The target is N-acetylmuramoyl-L-alanine amidase from Thermoactinomycetaceae.

Target sequence: MERRICIDPGHGGADTGVIAFGLEEKEICLDIACRVREYLSMQGVEGRLTRSEDVALTWLERARRAEEFEAEVMISLHLSGSSDHQDSGFESYIGGCAGLTERSLQSWLHNHIAAFFRPFGIWDRGKKYDSTGAFPLLDEAVCPVIQLQLFFLTHPEEKRWCRHRPFREALAYAIAEGAIALLQQKSVK

Starting minibinder sequence: MKEEIREFLRFLLRSQARILLAKSPDRETIVASVRSLARFFRPFLKLFGVTDDEIEEVTEEVLEEFL

Predicted starting complex, target first:
């Protein structure tokens, strides 16, 4: 029985996400998501993207696609942005209604990716909860959703990695490895 | 793509050494951390054809820069 992970590249279409330094969040997230799917496949895990093209999706459409796929978990990929270009770092979110299962899954994935980011000087902003309900996908999807805010596209040092192919490959590998470890935690239960 | 991945490894190990040097000048800690980081990325590096011998060469080259 194939294990199934949904990868959700944020934004798309007219919804560009953060734009900085001539780079668009939607493009970077899609590229990394495609690479994550490839690495999952190499490990015998079926990955499906909520979008494989430059199209806009509502949170409801993303949730429906994960449900149709029967995903065990969704990993939503985003970048951060700030008017203060010195804001930096990696953080992750789960829903405000998340229980112990979602918190455990977040911890496994978050800590794995935070370790990957350390040599790049991308510091760990922490594991967080969407207590205000700003991101309905996180609580409303049928499967657990972990949203990754990978780094600040508006930060001049962090953004330089966006055009570096080995970085995108290594980051995607780390996300896939973290997702596989996360699936193993679900199985142990 | 192998050569790009080798240069990426060199960059990672140098960055780790510099970060640690700024915080903790303990040489043994820097050596252990750099080697651990190379070990962490070993499966990824091998997917792109970087051999164990090459990983060791790059690792030792970087460590010599900070010794």

All structures and binding changes here are computational predictions, not measurements.

## Step 1: position 44

The first swap is phenylalanine 44 to tyrosine, in the binder's helix 2, where the ring rests against target Glu169, Ala170 and Tyr173. Predicted affinity falls sharply relative to the starting design, which remains the parent. The variant cannot be placed reliably on the target. Possibly the site has no room for a hydroxyl, or buries it without a partner.

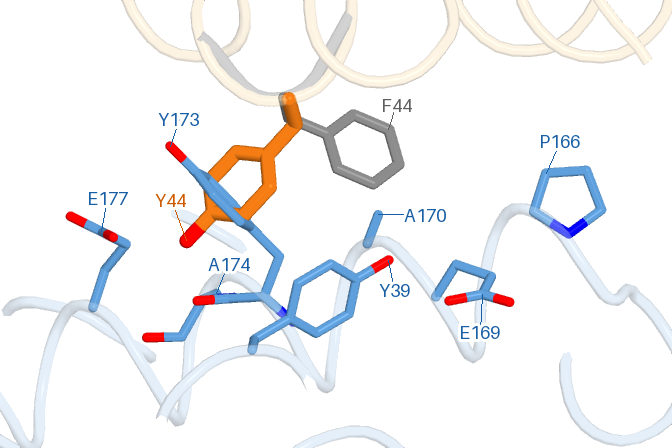
Phenylalanine 44 (gray) to tyrosine (orange), overlaid on the parent's pose, with target residues including Glu169, Ala170 and Tyr173 in blue. In every panel, a dashed line is a polar contact in that particular model; some don't hold up in repeat predictions, and the text doesn't count them.

## Step 2: positions 8, 40 and 48

This step combines phenylalanine 8 to lysine, phenylalanine 40 to histidine and phenylalanine 48 to histidine. Binder Phe8, in helix 1, contacts target Phe120, Pro166, Phe167 and Ala170. In helix 2, Phe40 has no lasting contact and Phe48 meets target Glu169. The set is a large setback for predicted binding and is dropped. No reliable pose emerges. A charge in Phe8's hydrophobic site is a plausible cause, though that swap is not tested alone.

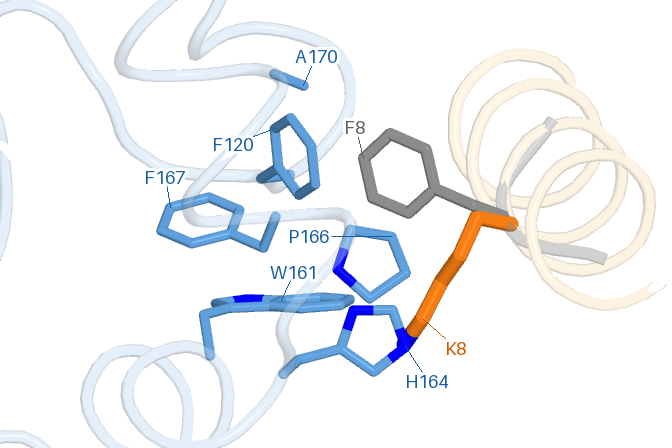
Phenylalanine 8 to lysine, overlaid on the parent's pose, near target Phe120, Pro166, Phe167 and Ala170.

## Step 3: position 11

Phenylalanine 11 to glutamate replaces a helix 1 ring that lies against target Trp161. The variant should bind more tightly than the parent, according to the model, and takes its place. Glutamate still meets Trp161, so the contacts do not explain the gain. A polar side chain may simply suit a partly exposed position.

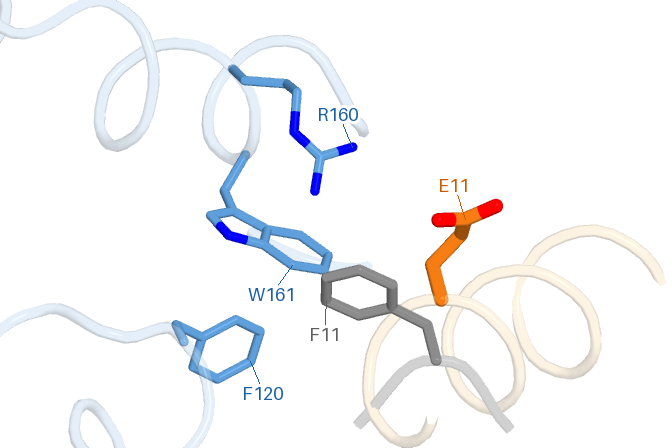
Phenylalanine 11 to glutamate, with target Phe120, Arg160 and Trp161.

## Step 4: positions 12, 19 and 37

The swaps are leucine 12 to tyrosine and isoleucine 19 to histidine in helix 1, and leucine 37 to glutamate in helix 2. Both leucines touch target Pro119, Leu12 also meets target Phe120, and Ile19 skims the target from Arg118 to Gly121. Together the changes impair predicted binding, so the parent stays.

Binder Tyr12 keeps both partners and His19 meets target Arg118, but Glu37 loses contact. Binder Ser15 and Phe40 gain contacts while Phe41 and Leu47 lose some. A carboxylate may be a poor neighbour for the nonpolar proline, although any of the swaps could contribute.

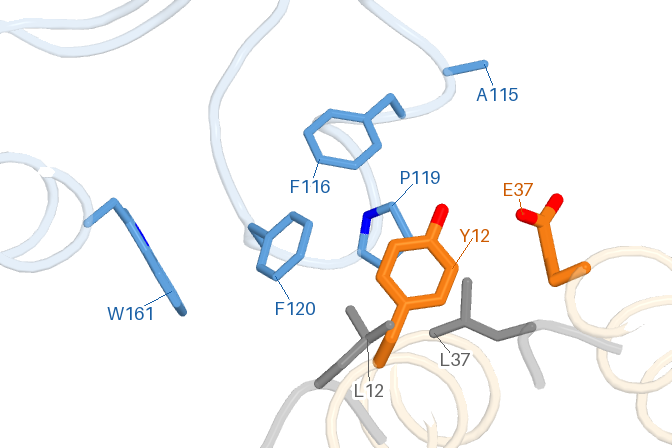
Leucine 12 to tyrosine and leucine 37 to glutamate, around target Phe116, Pro119 and Phe120.

## Step 5: position 4

Glutamate 4 to aspartate shortens a helix 1 side chain that only grazes target Pro166. Computed affinity seems about the same as the parent's, and the swap is not kept. Aspartate preserves both the charge and the faint contact, which probably explains the tie.

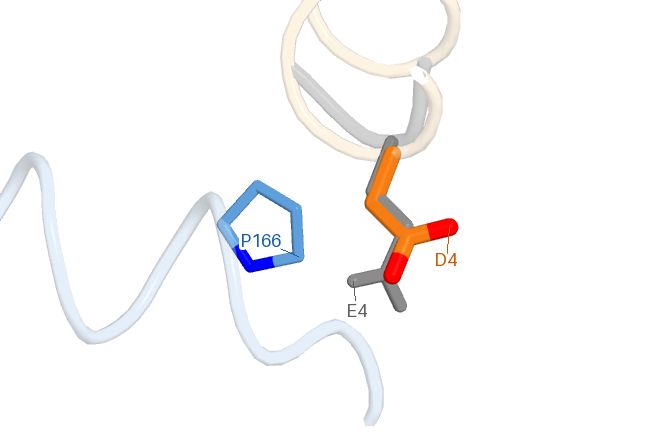
Glutamate 4 to aspartate, beside target Pro166.

## Step 6: position 47

Leucine 47 to phenylalanine enlarges a helix 2 residue that sits against target Tyr39 and Tyr173. Carrying it, the design is predicted to be a weaker binder, so leucine stays. The ring keeps both tyrosines and reaches target Met42, and binder Phe41 and Phe48 add contacts, but binder Leu12 loses target Pro119. The extra bulk may shift the binder at the expense of helix 1.

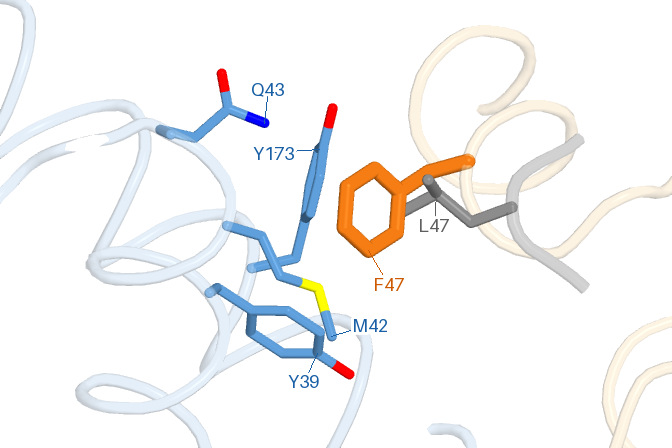
Leucine 47 to phenylalanine, among target Tyr39, Met42, Gln43 and Tyr173.

## Step 7: position 12

Leucine 12 to methionine alters the binder's contact with target Pro119 and Phe120. Predicted affinity increases, and the variant becomes the parent. Methionine has the same partners, so the likely difference is fit: its flexible, unbranched chain may follow the two rings more closely.

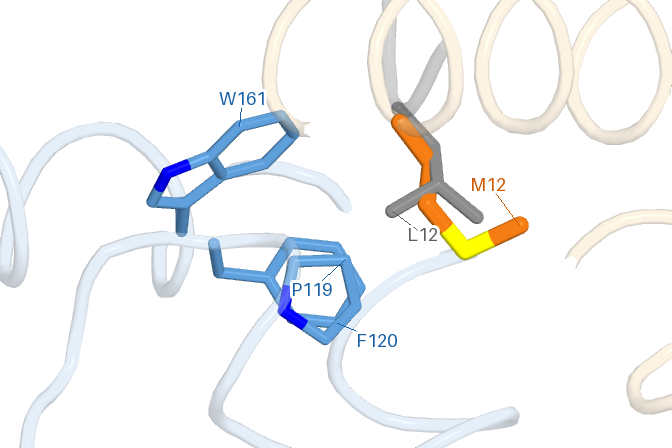
Leucine 12 to methionine, with target Pro119, Phe120 and Trp161.

## Step 8: position 5

Isoleucine 5 to methionine falls early in helix 1, where isoleucine touches target Pro166. The swap is an improvement for modelled binding and is carried forward. Methionine holds on to Pro166 and also meets target Glu169, suggesting that its longer reach helps in this parent.

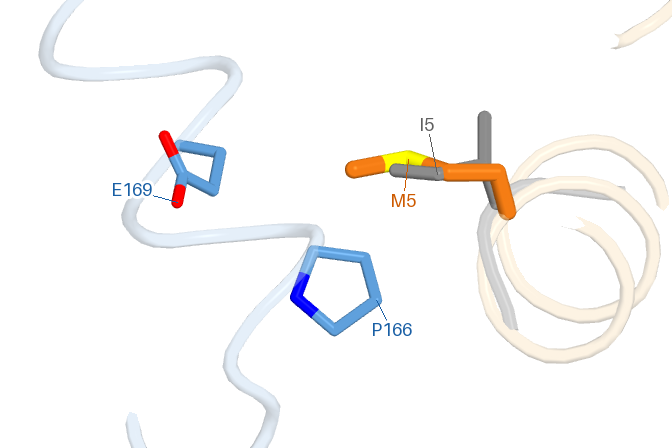
Isoleucine 5 to methionine, near target Pro166 and Glu169.

## Step 9: position 43

Proline 43 to asparagine changes a helix 2 residue that just brushes target Tyr173. This variant is expected to bind less tightly and is set aside. Asparagine makes the same light contact, but binder Met1 loses target Pro166 and binder Glu11 loses target Trp161. Proline may shape helix 2 in a way that positions the rest of the binder.

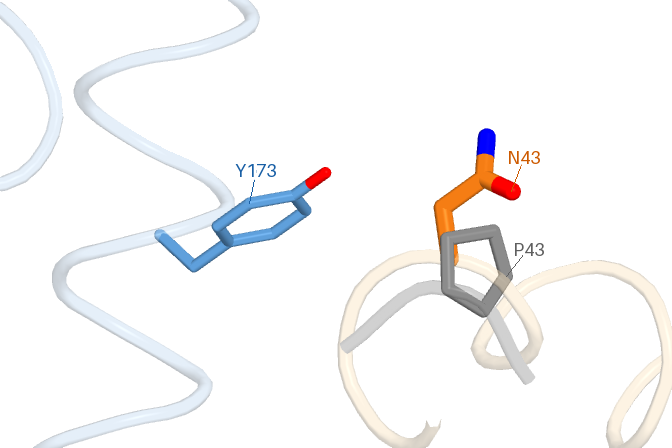
Proline 43 to asparagine, beside target Tyr173.

## Step 10: positions 16, 37 and 41

This step joins glutamine 16 to tyrosine in helix 1 with leucine 37 to alanine and phenylalanine 41 to asparagine in helix 2. Gln16 and Leu37 both touch target Pro119, and Phe41 lies on target Phe116. Swapped into the parent, the set boosts predicted binding, and all three are kept.

Binder Tyr16 lies against target Arg118 and Pro119, with a backbone-to-backbone hydrogen bond to the proline. Ala37 still reaches that proline, while Asn41 hardly meets target Phe116. Binder Phe40 settles onto target His112 and Ala115, and binder Glu4 onto target Pro166, as binder Met1 and Glu11 lose contacts. Smaller helix 2 residues may let the binder reseat while tyrosine covers more surface, but no single swap can be credited.

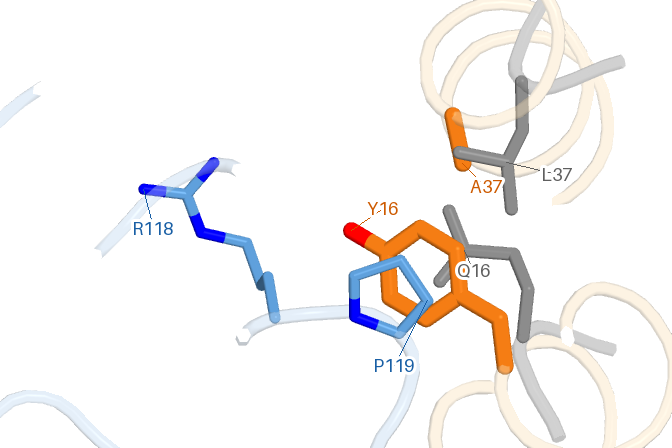
Glutamine 16 to tyrosine and leucine 37 to alanine, with target Arg118 and Pro119.

## Step 11: position 14

Arginine 14 to glutamine removes a charge from a helix 1 position with no stable target contact. Modelled affinity appears unchanged, and the parent stays. Glutamine is likewise out of contact, and a new hydrogen bond from binder Glu11 to target His164 brings no evident benefit.

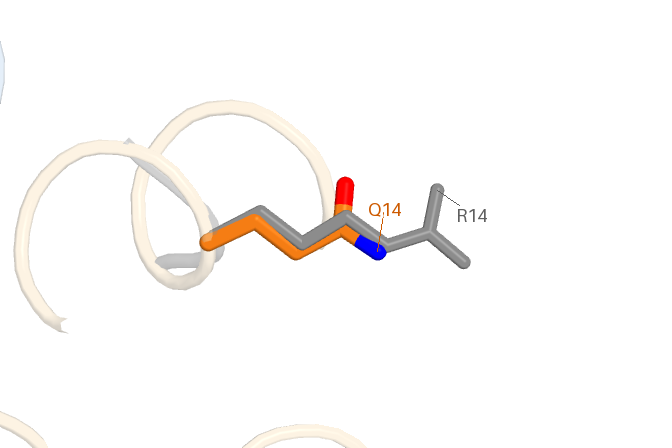
Arginine 14 to glutamine, with no target residue close enough to draw.

## Step 12: positions 6, 48 and 64

The swaps are arginine 6 to lysine, phenylalanine 48 to tyrosine and glutamate 64 to arginine, one in each binder helix. Of these residues, only Phe48 reaches the target, lightly, at Tyr39. With them the design is predicted to bind much like the parent, and none is kept. Binder Tyr48 hydrogen-bonds to target Tyr39, while Lys6 and Arg64 stay off the interface. Binder Glu11 and Leu47 pick up target Trp161 and Met42 respectively, apparently to little effect.

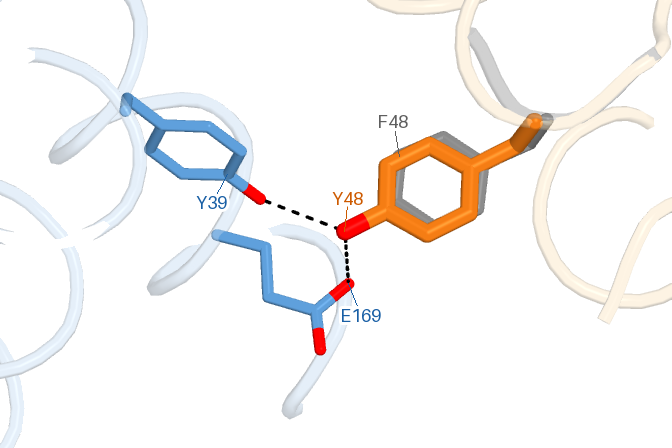
Phenylalanine 48 to tyrosine, near target Tyr39 and Glu169.

## Step 13: positions 12, 16 and 43

Here the binder takes methionine 12 to valine, tyrosine 16 to arginine and proline 43 to asparagine. Met12 contacts target Pro119 and Phe120, Tyr16 target Arg118 and Pro119, and Pro43 target Tyr173. Computed affinity decreases, and the parent stands.

The new residues keep those partners and the backbone hydrogen bond, but binder Arg16 brings a positive charge close to target Arg118. Repulsion is one likely cost. Asparagine 43 is already unfavorable alone in step 9, and valine may fit less well.

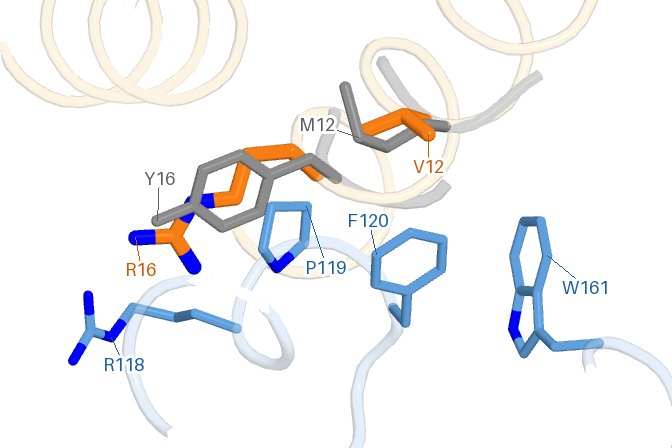
Tyrosine 16 to arginine and methionine 12 to valine, with target Arg118, Pro119 and Phe120.

## Step 14: position 26

Aspartate 26 to threonine lies in a binder loop, at a position without persistent target contact. It is a neutral change for predicted binding and is not adopted. Threonine makes no contact either, so the site is probably too remote to matter.

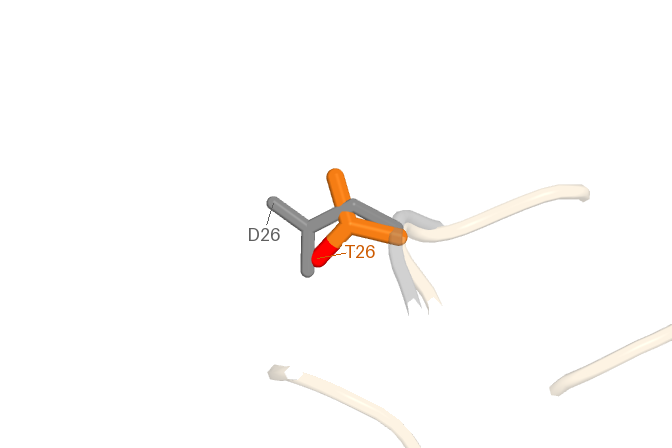
Aspartate 26 to threonine, with no target residue within drawing range.

## Step 15: positions 5, 47 and 48

This step combines methionine 5 to valine, leucine 47 to valine and phenylalanine 48 to glutamine. In the parent, Met5 touches target Pro166, Leu47 meets target Tyr39 and Tyr173, and Phe48 grazes that same Tyr39. The variant is expected to bind about as well as the parent, which stays.

Binder Val5 loses contact, Val47 sits against target Met42 and Tyr173, and Gln48 hydrogen-bonds to target Tyr39. Binder Glu11 also regains target Trp161. Gains and losses may cancel.

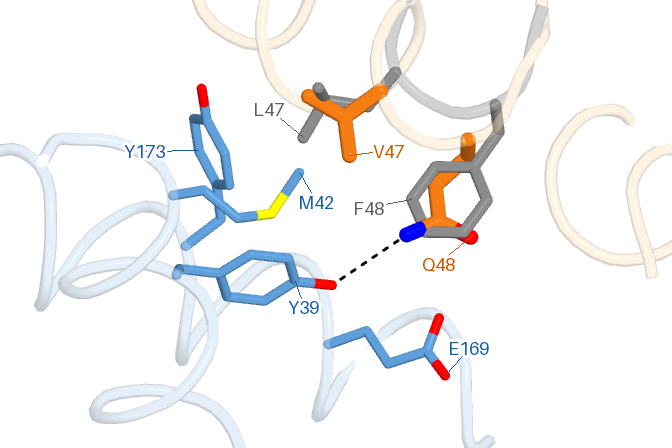
Leucine 47 to valine and phenylalanine 48 to glutamine, among target Tyr39, Met42, Glu169 and Tyr173.

## Step 16: position 48

Phenylalanine 48 to tyrosine now comes alone, adding a hydroxyl to the binder ring that brushes target Tyr39. The swap leaves modelled binding essentially unaltered and is not kept. Tyrosine hydrogen-bonds to target Tyr39 and Glu169, and binder Leu47 reaches target Met42. The new bonds may only repay the cost of displacing water.

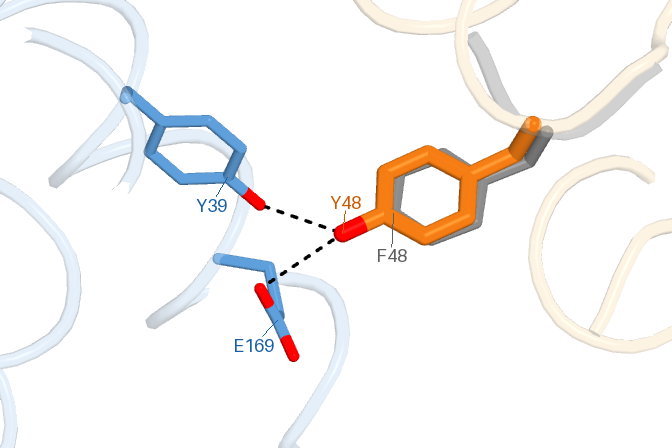
Phenylalanine 48 to tyrosine, with target Tyr39 and Glu169.

## Step 17: position 36

Serine 36 to glycine removes a helix 2 side chain that has no regular contact with the target. Predicted affinity looks level with the parent's, so serine stays. Glycine makes no contact either, and any added flexibility seems to be tolerated.

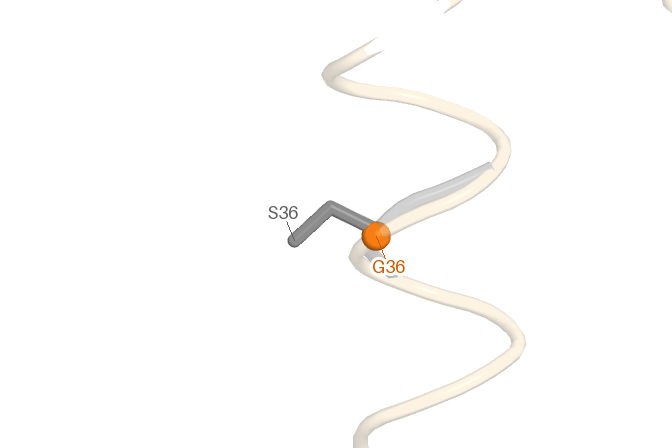
Serine 36 to glycine, with no target residue near enough to show.

## What the predictions favor

The best design overall is: MKEEMREFLREMLRSYARILLAKSPDRETIVASVRSAARFNRPFLKLFGVTDDEIEEVTEEVLEEFL

It carries the swaps from steps 3, 7, 8 and 10, giving Met5, Glu11, Met12, Tyr16, Ala37 and Asn41. It is predicted to bind far better than the starting design, with a confidently modelled interface.

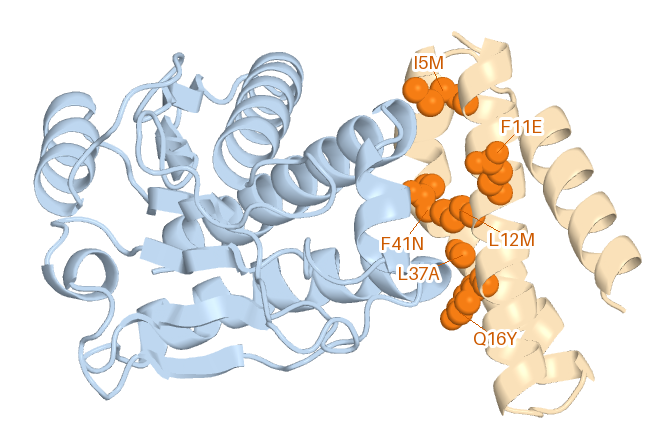
The final complex, with the target pale blue, the binder pale orange and side chains that differ from the start as orange spheres.

The predictions favor a largely hydrophobic face on two binder helices. Phe8 sits among target Phe120, Pro166, Phe167 and Ala170, and Phe44 against target Glu169, Ala170 and Tyr173. Around target Pro119, the preferred binder has a flexible Met12, plus an aromatic Tyr16 and a small Ala37, the last two supported only as a set with Asn41.

Along helix 2, Phe40 covers target His112, Ala115 and Phe116, while Pro43 and a moderately sized aliphatic residue at 47 suit target Tyr173. Polar support includes binder Glu4's salt bridge to target Arg165, and hydrogen bonds from binder Ser15 and Tyr16 to the backbone of target Pro119. Binder position 11 does better with glutamate than phenylalanine.

The predictions argue against tyrosine at binder position 44, phenylalanine at 47 and asparagine at 43. Combined swaps also cast doubt on lysine at 8, glutamate at 37 and arginine at 16. Extra hydrogen bonds from position 48 bring no computed gain.